Student: The target is Trafficking protein particle complex subunit 2-like protein, from Microbotryomycetes: MLSILSIAVLGRHGNPLFLESYSSRRGGQTDLKWHYAANTALDFFEERELPAAKTTESYLGMLFAMEDYAVYGYQTNTRVKFVLAIALADAVVRDLDVKTIFRAIHNAYIAHISNPFTSAETDNPAAFAAPIRSVKFKRAMDAIAGRSISAASTDS

The starting antibody Fv, numbered sequentially along each chain, is: VH: EVKLEESGGGLVQPGGSMKLSCVASGITFSDYSLSWVRQSPEKGLEWVAEIRIERLNYATHYAASVKGRFTISRDDSKSSVYLQMNNLRPEDTGIYYCTTNFSLNPEENYWGQGTSLTVSS VL: DIVLTQSPASLAVSLGQRATISCRASESVIRVYINDLNWFQQRPGQPPKLLIYAASFLASGVPARFSGSGSGTDFSLNIHPMEEDDTAMYFCQQIRKRPYTFGGGTKLEIK

The predicted pose of the binder on its target:
Amino acid sequence: MLSILSIAVLGRHGNPLFLESYSSRRGGQTDLKWHYAANTALDFFEERELPAAKTTESYLGMLFAMEDYAVYGYQTNTRVKFVLAIALADAVVRDLDVKTIFRAIHNAYIAHISNPFTSAETDNPAAFAAPIRSVKFKRAMDAIAGRSISAASTDS
Amino acid sequence: EVKLEESGGGLVQPGGSMKLSCVASGITFSDYSLSWVRQSPEKGLEWVAEIRIERLNYATHYAASVKGRFTISRDDSKSSVYLQMNNLRPEDTGIYYCTTNFSLNPEENYWGQGTSLTVSS
Amino acid sequence: DIVLTQSPASLAVSLGQRATISCRASESVIRVYINDLNWFQQRPGQPPKLLIYAASFLASGVPARFSGSGSGTDFSLNIHPMEEDDTAMYFCQQIRKRPYTFGGGTKLEIK
């Protein structure tokens, strides 16, 4: 099974909407690591928009890799960006599995922006790139990452 | 142990051409984006051009003052980056450094010693 | 273009004392929670050397007497205690967006 270390959602202009660490060590240097990974991913989104792109497919594949993790990208038609950091382990990371994860993230995002109460709570209805404060969305991301959650925090 | 060595600078007349080279050692060159940065007393440090890695489609970017006149390129098999400079102007005078841009490890920012370019009649 | 304004242009500091150099950006340099602001030291006849990245993090091999602070548009480089080897030009740089720009520099001297 894939080990998801971080999930990020970035707005049209690269502004962070959601960023969560799922690695076993958190705080300090770990937070900086995933902030940098998302920041670096923006470079790859920018360059994949250049003339060499042959397809408008949302899934961009692996953007870059480090010794112990790889970062994957996905961009919606509205230029919202999803970033996954996945641990490099003995198991092979397959594009199909990563695509499945991104589709789950995308569905959760669509549900979030399509909720009338969520949209009414933002300062600007046209600014669907506002930071995501939803507990429901966070739980969906936690579930995708396979993060254990107490029974009191189970989404249903 | 990391070395970037620029060459190809010199004296050139306005309207002339010059090609700068930079050879790297002590790094895995293909992992690094490269930039040219120039320095003059009048303008200080000025970013000139950038070329990204293969995974970023070797994308190139230029400062507005040199766009259309300068071309950056790289040859990963020779661990080299180049700057072709055409239609040179006196304001292009300065010391030209090649530098690494490696956003994955932002502290890995290496610079060469620079090569001097003088554009004068 | 993001304009970086450094102050002072020149600074003389006694050995062992604290030197503070400021850098102000014309717009925020934050991208994905990271301040895309670097500090460089340039000794006479040498290329720039990275001291601080992301406003506050020491580059590998840089002594702990260097520190960076600030966020958004206002940044400081601190050197304490000041040593003889610290006589140099100091530059801030933003990499938030192209063109990547540098501050005008601060000349730091002993005494």
């Amino acid at each position: 099974m894939l080990s998801i270390l971080s999930i990020a959602v970035l707005g049209r202009h690269g502004n962070p909407l959601f960023l969560e660490s799922y690695s076993s060590r958190r705080g300090g240097q770990t937070d900086l690591k995933w902030h940098y990974a998302a920041n670096t991913a923006l470079d790859f989104f920018e360059e994949r928009e250049l003339p060499a792109a042959k397809t408008t497919e949302s899934y961009l594949g692996m953007l870059f890799a480090m010794e112990d993790y790889a970062v994957y990208g996905y961009q919606t038609n509205t230029r919202v960006k999803f970033v996954l950091a996945i641990a490099l382990a003995d198991a092979v990371v397959r594009d199909l599995d990563v695509k499945t994860i991104f589709r789950a993230i995308h569905n959760a995002y669509i549900a979030h922006i399509s909720n009338p109460f969520t949209s009414a709570e933002t300062d600007n209805p046209a600014a669907f790139a506002a930071p995501i404060r939803s507990v429901k969305f966070k739980r969906a991301m936690d579930a995708i990452a396979g993060r254990s959650i107490s029974a009191a925090s189970t989404d249903s | 142990e990391v070395k970037l060595e620029e060459s190809g600078g010199g004296l050139v007349q306005p309207g002339g051409s010059m090609k700068l080279s930079c050879v790297a050692s002590g790094i895995t060159f293909s992992d690094y984006s490269l930039s040219w940065v120039r320095q003059s007393p009048e303008k200080g440090l000025e970013w000139v051009a950038e070329i990204r890695i293969e995974r970023l489609n070797y994308a190139t970017h230029y400062a507005a003052s040199v766009k259309g006149r300068f071309t950056i390129s790289r040859d990963d098999s020779k661990s080299s980056v180049y700057l072709q400079m055409n239609n040179l102007r006196p304001e292009d005078t300065g010391i030209y450094y090649c530098t690494t841009n490696f956003s994955l490890n932002p502290e890995e920012n290496y610079w060469g010693q620079g090569t001097s370019l003088t554009v004068s009649s | 273009d993001i304009v970086l304004t450094q102050s002072p242009a020149s600074l003389a500091v006694s050995l062992g004392q604290r030197a503070t150099i400021s850098c102000r950006a014309s717009e925020s340099v934050i991208r994905v929670y990271i301040n895309d602001l670097n500090w460089f030291q340039q000794r006479p006849g040498q290329p720039p050397k990275l001291l601080i990245y992301a406003a506050s993090f020491l580059a590998s091999g840089v002594p702990a007497r260097f520190s960076g602070s600030g966020s958004g548009t206002d940044f400081s480089l601190n050197i304490h205690p000041m040593e003889e080897d610290d006589t140099a030009m100091y530059f801030c740089q933003q990499i938030r967006k192209r063109p990547y720009t540098f501050g005008g520099g601060t000349k730091l001297e002993i005494k």

Tutor: All structures and binding changes here come from computational predictions for each variant, not from measurements.

Student: Could heavy-chain F102H with light-chain F57Y boost binding to the target?

Tutor: Yes, predicted binding improves, and this mutant becomes the reference. Heavy-chain position 102 has no steady target contact before or after, and light-chain Tyr57 rests against target Leu32 as phenylalanine did. Target Asn39 trades hydrogen bonds with light-chain Arg31 and Asp36 for one with the light-chain Val32 backbone. These contacts don't explain the gain, and neither substitution can be credited alone.

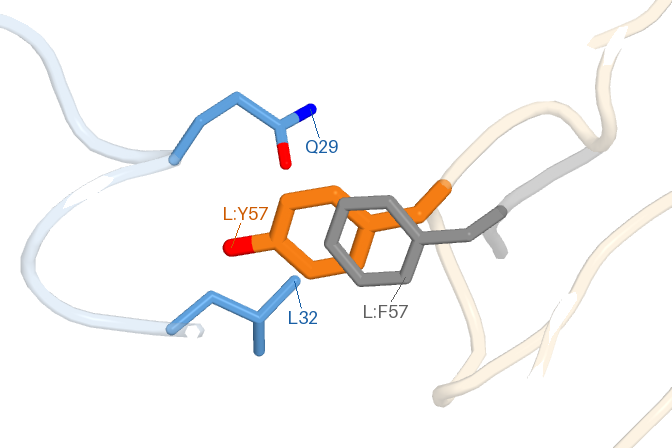
Light-chain F57Y, with the old side chain gray, the new one orange, and target Gln29 and Leu32 blue. The close-ups each come from a single predicted structure, whose polar contacts are dashed; the text goes by what most predictions agree on, which may be fewer bonds.

Student: After heavy-chain L56V, how well does the antibody bind?

Tutor: Far less well, by prediction, so leucine stays. In CDR-H2, Leu56 lies against target Asp43, Phe44 and Glu47, whereas the valine mutant cannot be placed reliably on the target. Perhaps the shorter, beta-branched side chain fails to reach that helix surface.

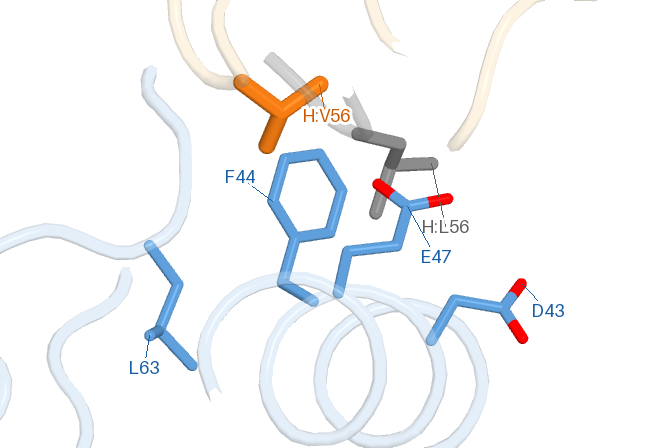
Heavy-chain L56V with target Asp43, Phe44, Glu47 and Leu63.

Student: Does heavy-chain R55G leave affinity intact?

Tutor: Predicted affinity actually increases, making this the new reference. Arg55 leaned on target Phe44 and hydrogen-bonded to the backbone of target Met62 and Leu63, but sat near the target's positive Arg48. Glycine only grazes Phe44 and Arg48. Relief from charge repulsion plausibly outweighs the lost contacts.

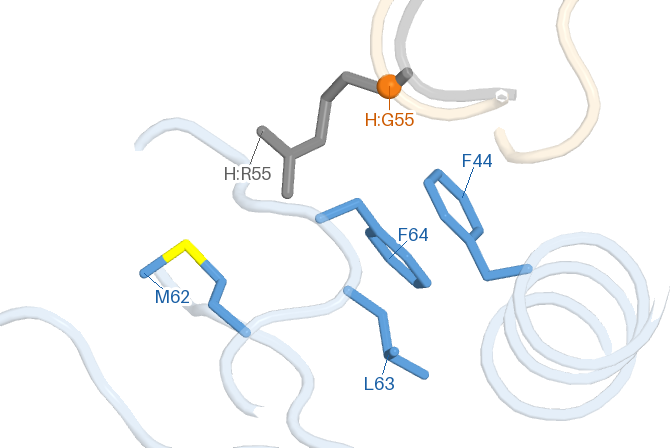
Heavy-chain R55G with target Phe44, Met62, Leu63 and Phe64.

Student: Could light-chain I95K strengthen binding?

Tutor: No, binding is expected to stay level, and the reference stands. Neither residue at this CDR-L3 position steadily contacts the target. Elsewhere, light-chain Arg31 gains a hydrogen bond to target Asn39 and light-chain Val32 meets target Ala38, without evident benefit.

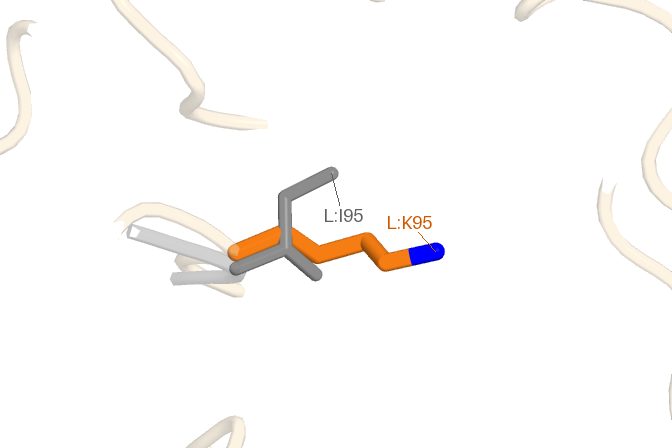
Light-chain I95K, with no target residue near enough to draw.

Student: How well does it bind after light-chain D36H?

Tutor: Better than before, the predictions say, so this becomes the reference. Asp36 in CDR-L1 had no steady contact in the previous reference, while histidine hydrogen-bonds to target Asn39. Packing is lost between heavy-chain Ala59 and target Glu47, and between light-chain Arg31 and Asn39. The new bond need not be the cause: removing a negative charge facing a rather acidic helix may be what helps.

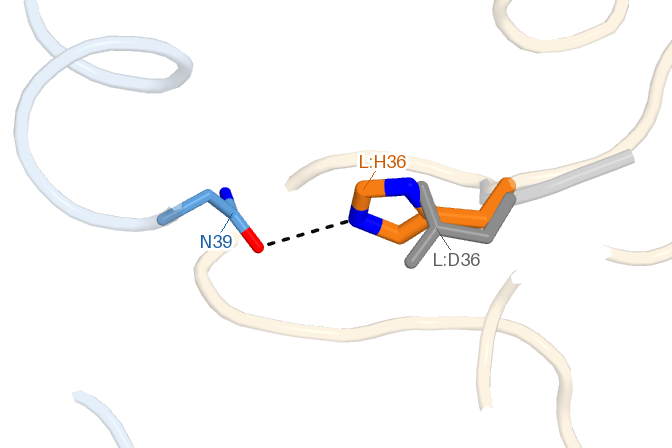
Light-chain D36H with target Asn39.

Student: Does the reversal, light-chain Y57F, leave affinity intact?

Tutor: Yes, computed affinity is intact, and the reference keeps Tyr57. Both rings sit against target Leu32, so the hydroxyl seems dispensable. That hints that heavy-chain F102H mattered in the first mutant, though the background has since changed.

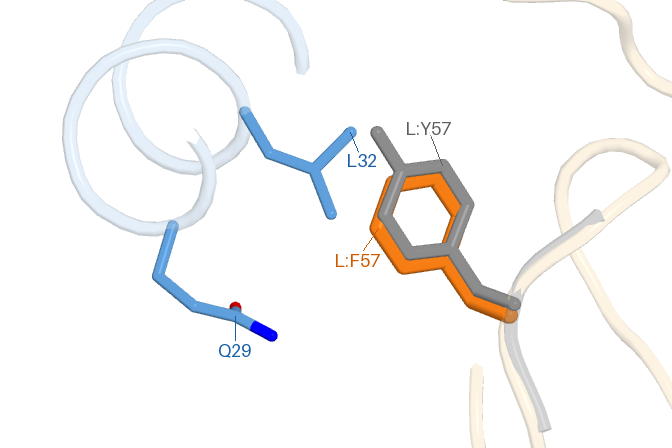
Light-chain Y57F with target Gln29 and Leu32.

Student: Could heavy-chain R52K boost binding?

Tutor: No, modelled binding stays level, so Arg52 remains. Its salt bridge to target Asp43 disappears, and lysine finds no steady partner. The heavy-chain Gly55 backbone loses the hydrogen bond it makes to target Arg48 in the reference, and light-chain Arg31 loses a salt bridge to target Glu46. Such polar links may contribute little because water competes for them.

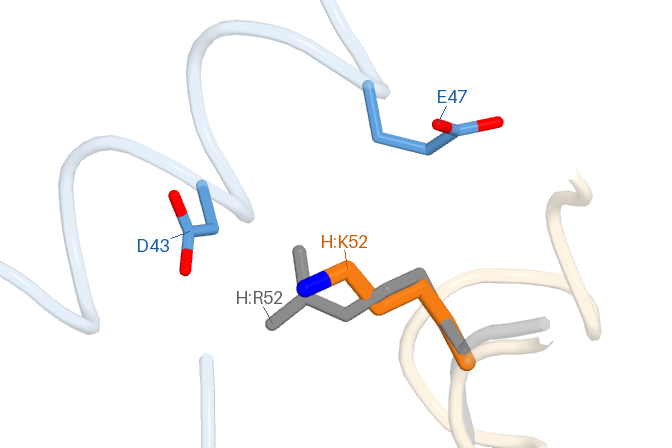
Heavy-chain R52K with target Asp43 and Glu47.

Student: After light-chain Y57W, how well does it bind?

Tutor: About as well as before, by prediction, so the reference is unchanged. Tryptophan keeps tyrosine's contact with target Leu32 and also reaches target Gln29. Covering that extra surface apparently adds little.

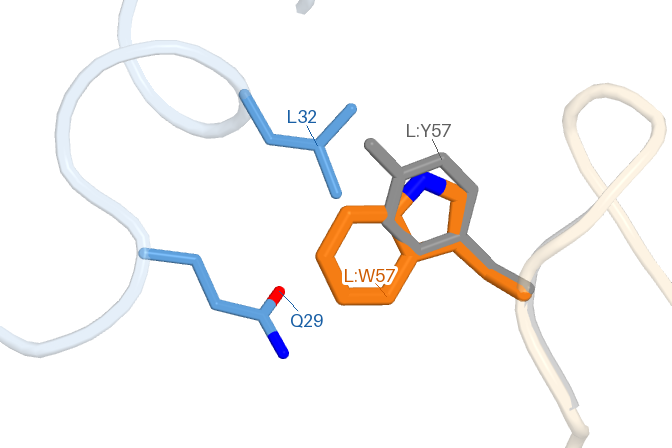
Light-chain Y57W with target Gln29 and Leu32.

Student: Do light-chain H36R and Y57H together preserve affinity?

Tutor: Yes, predicted affinity holds, though neither is carried forward. His57 still lies against target Leu32. Arg36 gives up histidine's hydrogen bond to target Asn39, merely brushing that residue and target Tyr36. Light-chain Arg31 gains a bond to Asn39, while light-chain Ile34 leaves Leu32. This fits the idea that removing aspartate matters more than having histidine, although Arg31 could be compensating.

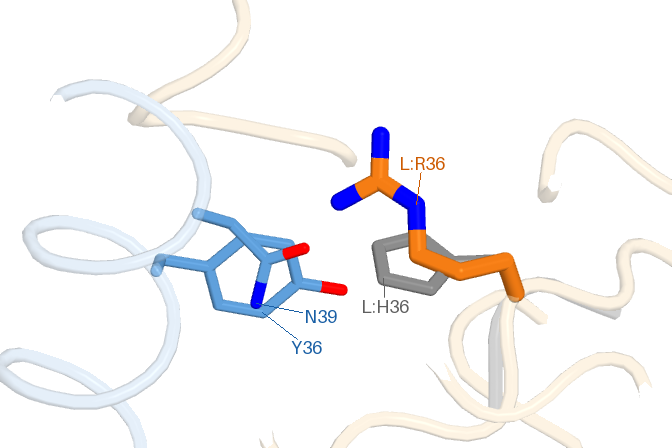
Light-chain H36R with target Tyr36 and Asn39.

Student: Could heavy-chain N105S improve binding?

Tutor: No, it is predicted to stay level, and Asn105 is retained. This CDR-H3 asparagine only skims target Met66, and serine makes no lasting contact, so there seems little to lose. The heavy-chain Gly55 bond to target Arg48 also drops out.

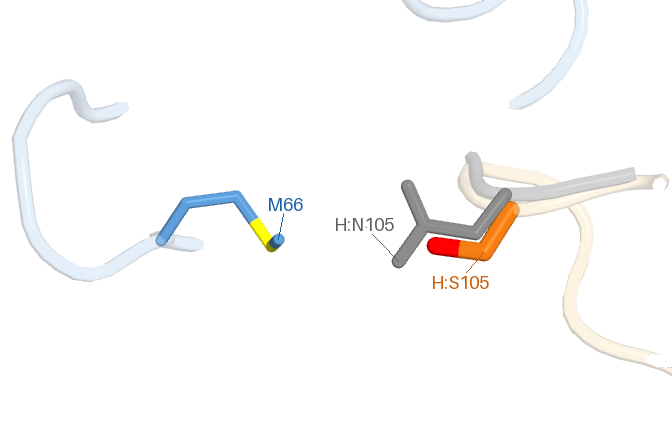
Heavy-chain N105S with target Met66.

Student: With heavy-chain I53V and G55F, how well does it bind?

Tutor: The expectation is about as well as before, so neither is adopted. Valine loses isoleucine's faint touch on target Phe44. Phe55 keeps the backbone bond to target Arg48 and adds packing against target Thr40 and Phe64. Heavy-chain Ala59 also settles against target Glu47, and light-chain Arg31 gains a hydrogen bond to target Asn39. The substitutions might offset each other, but position 55 evidently has room for an uncharged ring in this pairing.

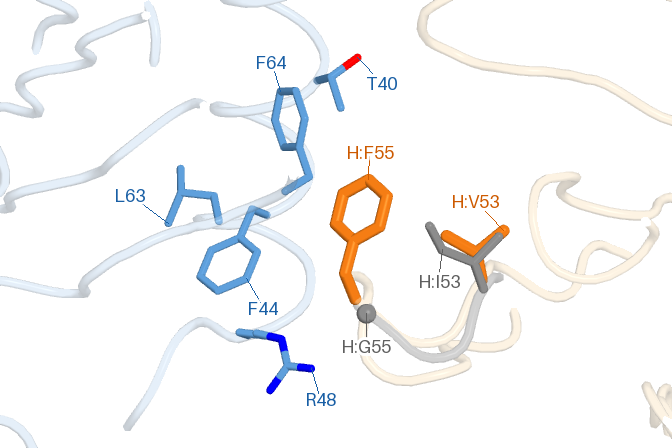
Heavy-chain G55F and I53V with target Thr40, Phe44, Arg48, Leu63 and Phe64.

Student: Does heavy-chain A59M leave affinity intact?

Tutor: Yes, modelled affinity is unchanged, and Ala59 stays. Like alanine, methionine hardly meets target Glu47, a poor partner for a greasy side chain. Hydrogen bonds from heavy-chain Gly55 to target Arg48 and heavy-chain His61 to Glu47 vanish without apparent cost.

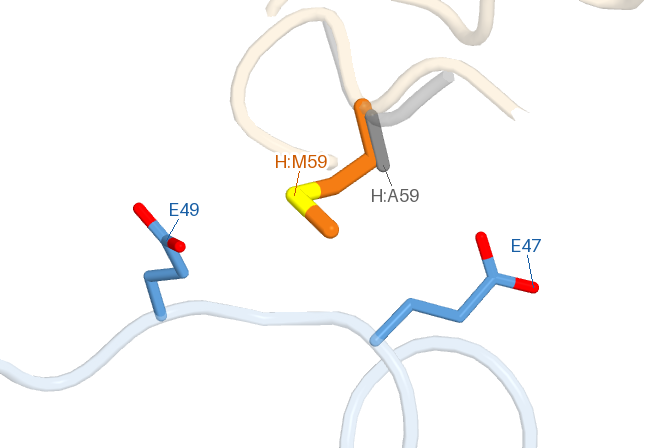
Heavy-chain A59M with target Glu47 and Glu49.

Student: Could light-chain Y33P boost binding?

Tutor: No, it is predicted to reduce binding, so the reference keeps tyrosine. Tyr33 in CDR-L1 covers target Pro16, Leu19 and His35, while proline reaches only Leu19 and His35. Light-chain Arg31 also loses its hydrogen bond to the backbone of target Asn39. The large ring probably fills this patch better, and proline's constrained backbone may disturb the loop.

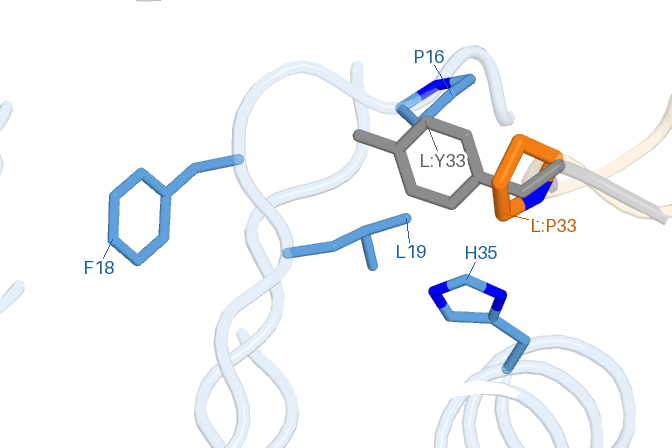
Light-chain Y33P with target Pro16, Phe18, Leu19 and His35.

Student: After light-chain R31K and A54V, how well does it bind?

Tutor: Less well, according to the prediction, and both are set aside. Arg31 forms salt bridges with target Asp43 and Glu46, lies along target Leu42 and hydrogen-bonds with target Asn39. Lysine retains only the bond from its own backbone to Asn39. Val54 presses on target Leu32, where alanine just grazed target Tyr36.

Elsewhere, heavy-chain Ser103 swaps its side-chain bond and packing with target Thr40 for a backbone bond, heavy-chain Gly55 loses its bond to target Arg48, and light-chain His36 gains packing against Asn39. Losing arginine's broad guanidinium group is a plausible cause, but the substitutions are not separated.

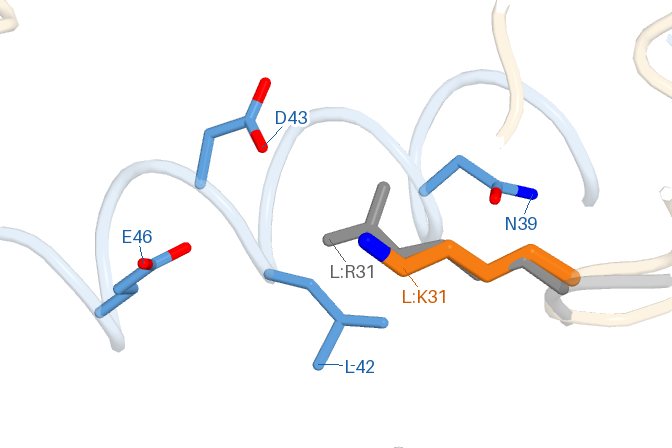
Light-chain R31K with target Asn39, Leu42, Asp43 and Glu46.

Student: Does light-chain I34V leave affinity intact?

Tutor: Yes, computed affinity is about the same, and Ile34 remains. Valine keeps the packing against target His35 and Tyr36 but no longer reaches target Leu32, and the heavy-chain Gly55 bond to target Arg48 goes. Isoleucine's extra carbon appears optional.

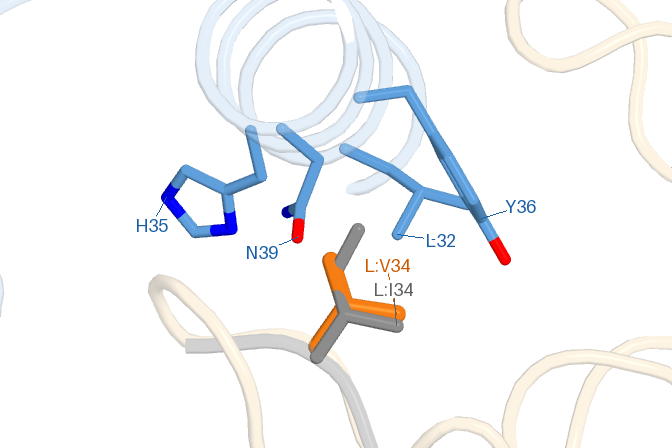
Light-chain I34V with target Leu32, His35, Tyr36 and Asn39.

Student: Which design comes out best overall?

Tutor: The reference carrying heavy-chain F102H and R55G with light-chain D36H and F57Y. It is predicted to bind far better than the starting antibody, with a confidently modelled interface: VH: EVKLEESGGGLVQPGGSMKLSCVASGITFSDYSLSWVRQSPEKGLEWVAEIRIEGLNYATHYAASVKGRFTISRDDSKSSVYLQMNNLRPEDTGIYYCTTNHSLNPEENYWGQGTSLTVSS VL: DIVLTQSPASLAVSLGQRATISCRASESVIRVYINHLNWFQQRPGQPPKLLIYAASYLASGVPARFSGSGSGTDFSLNIHPMEEDDTAMYFCQQIRKRPYTFGGGTKLEIK

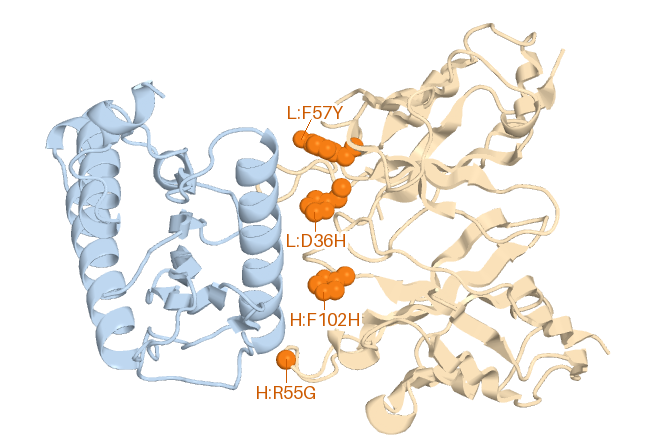
The whole final complex, with the target pale blue, the antibody pale orange, and side chains that differ from the start as orange spheres.

Student: So what does this target want from a binder?

Tutor: The predictions favor nonpolar packing along the target's helical stretch from Leu32 to Arg48, with compatible charges beside it. The clearest needs are leucine at heavy-chain 56, against target Asp43, Phe44 and Glu47, and a large ring such as tyrosine at light-chain 33, over target Pro16, Leu19 and His35. Light-chain Arg31, pairing with target Asp43 and Glu46, also looks worth keeping, though that evidence comes from a double mutant. Heavy-chain Leu104 covers target Ala37, Thr40, Phe64 and Met66, and heavy-chain Pro106 meets target Tyr36, but no mutant tests them.

There is more latitude elsewhere. Light-chain 57 accepts various aromatic rings against target Leu32, light-chain 34 takes isoleucine or valine, and light-chain 36 prefers histidine, or perhaps arginine, to aspartate. Heavy-chain 55 appears best left uncharged. The predictions argue against putting positive charge beside target Arg48, shortening heavy-chain Leu56 to valine, or placing proline at light-chain 33, and they show that extra contacts alone need not improve a design.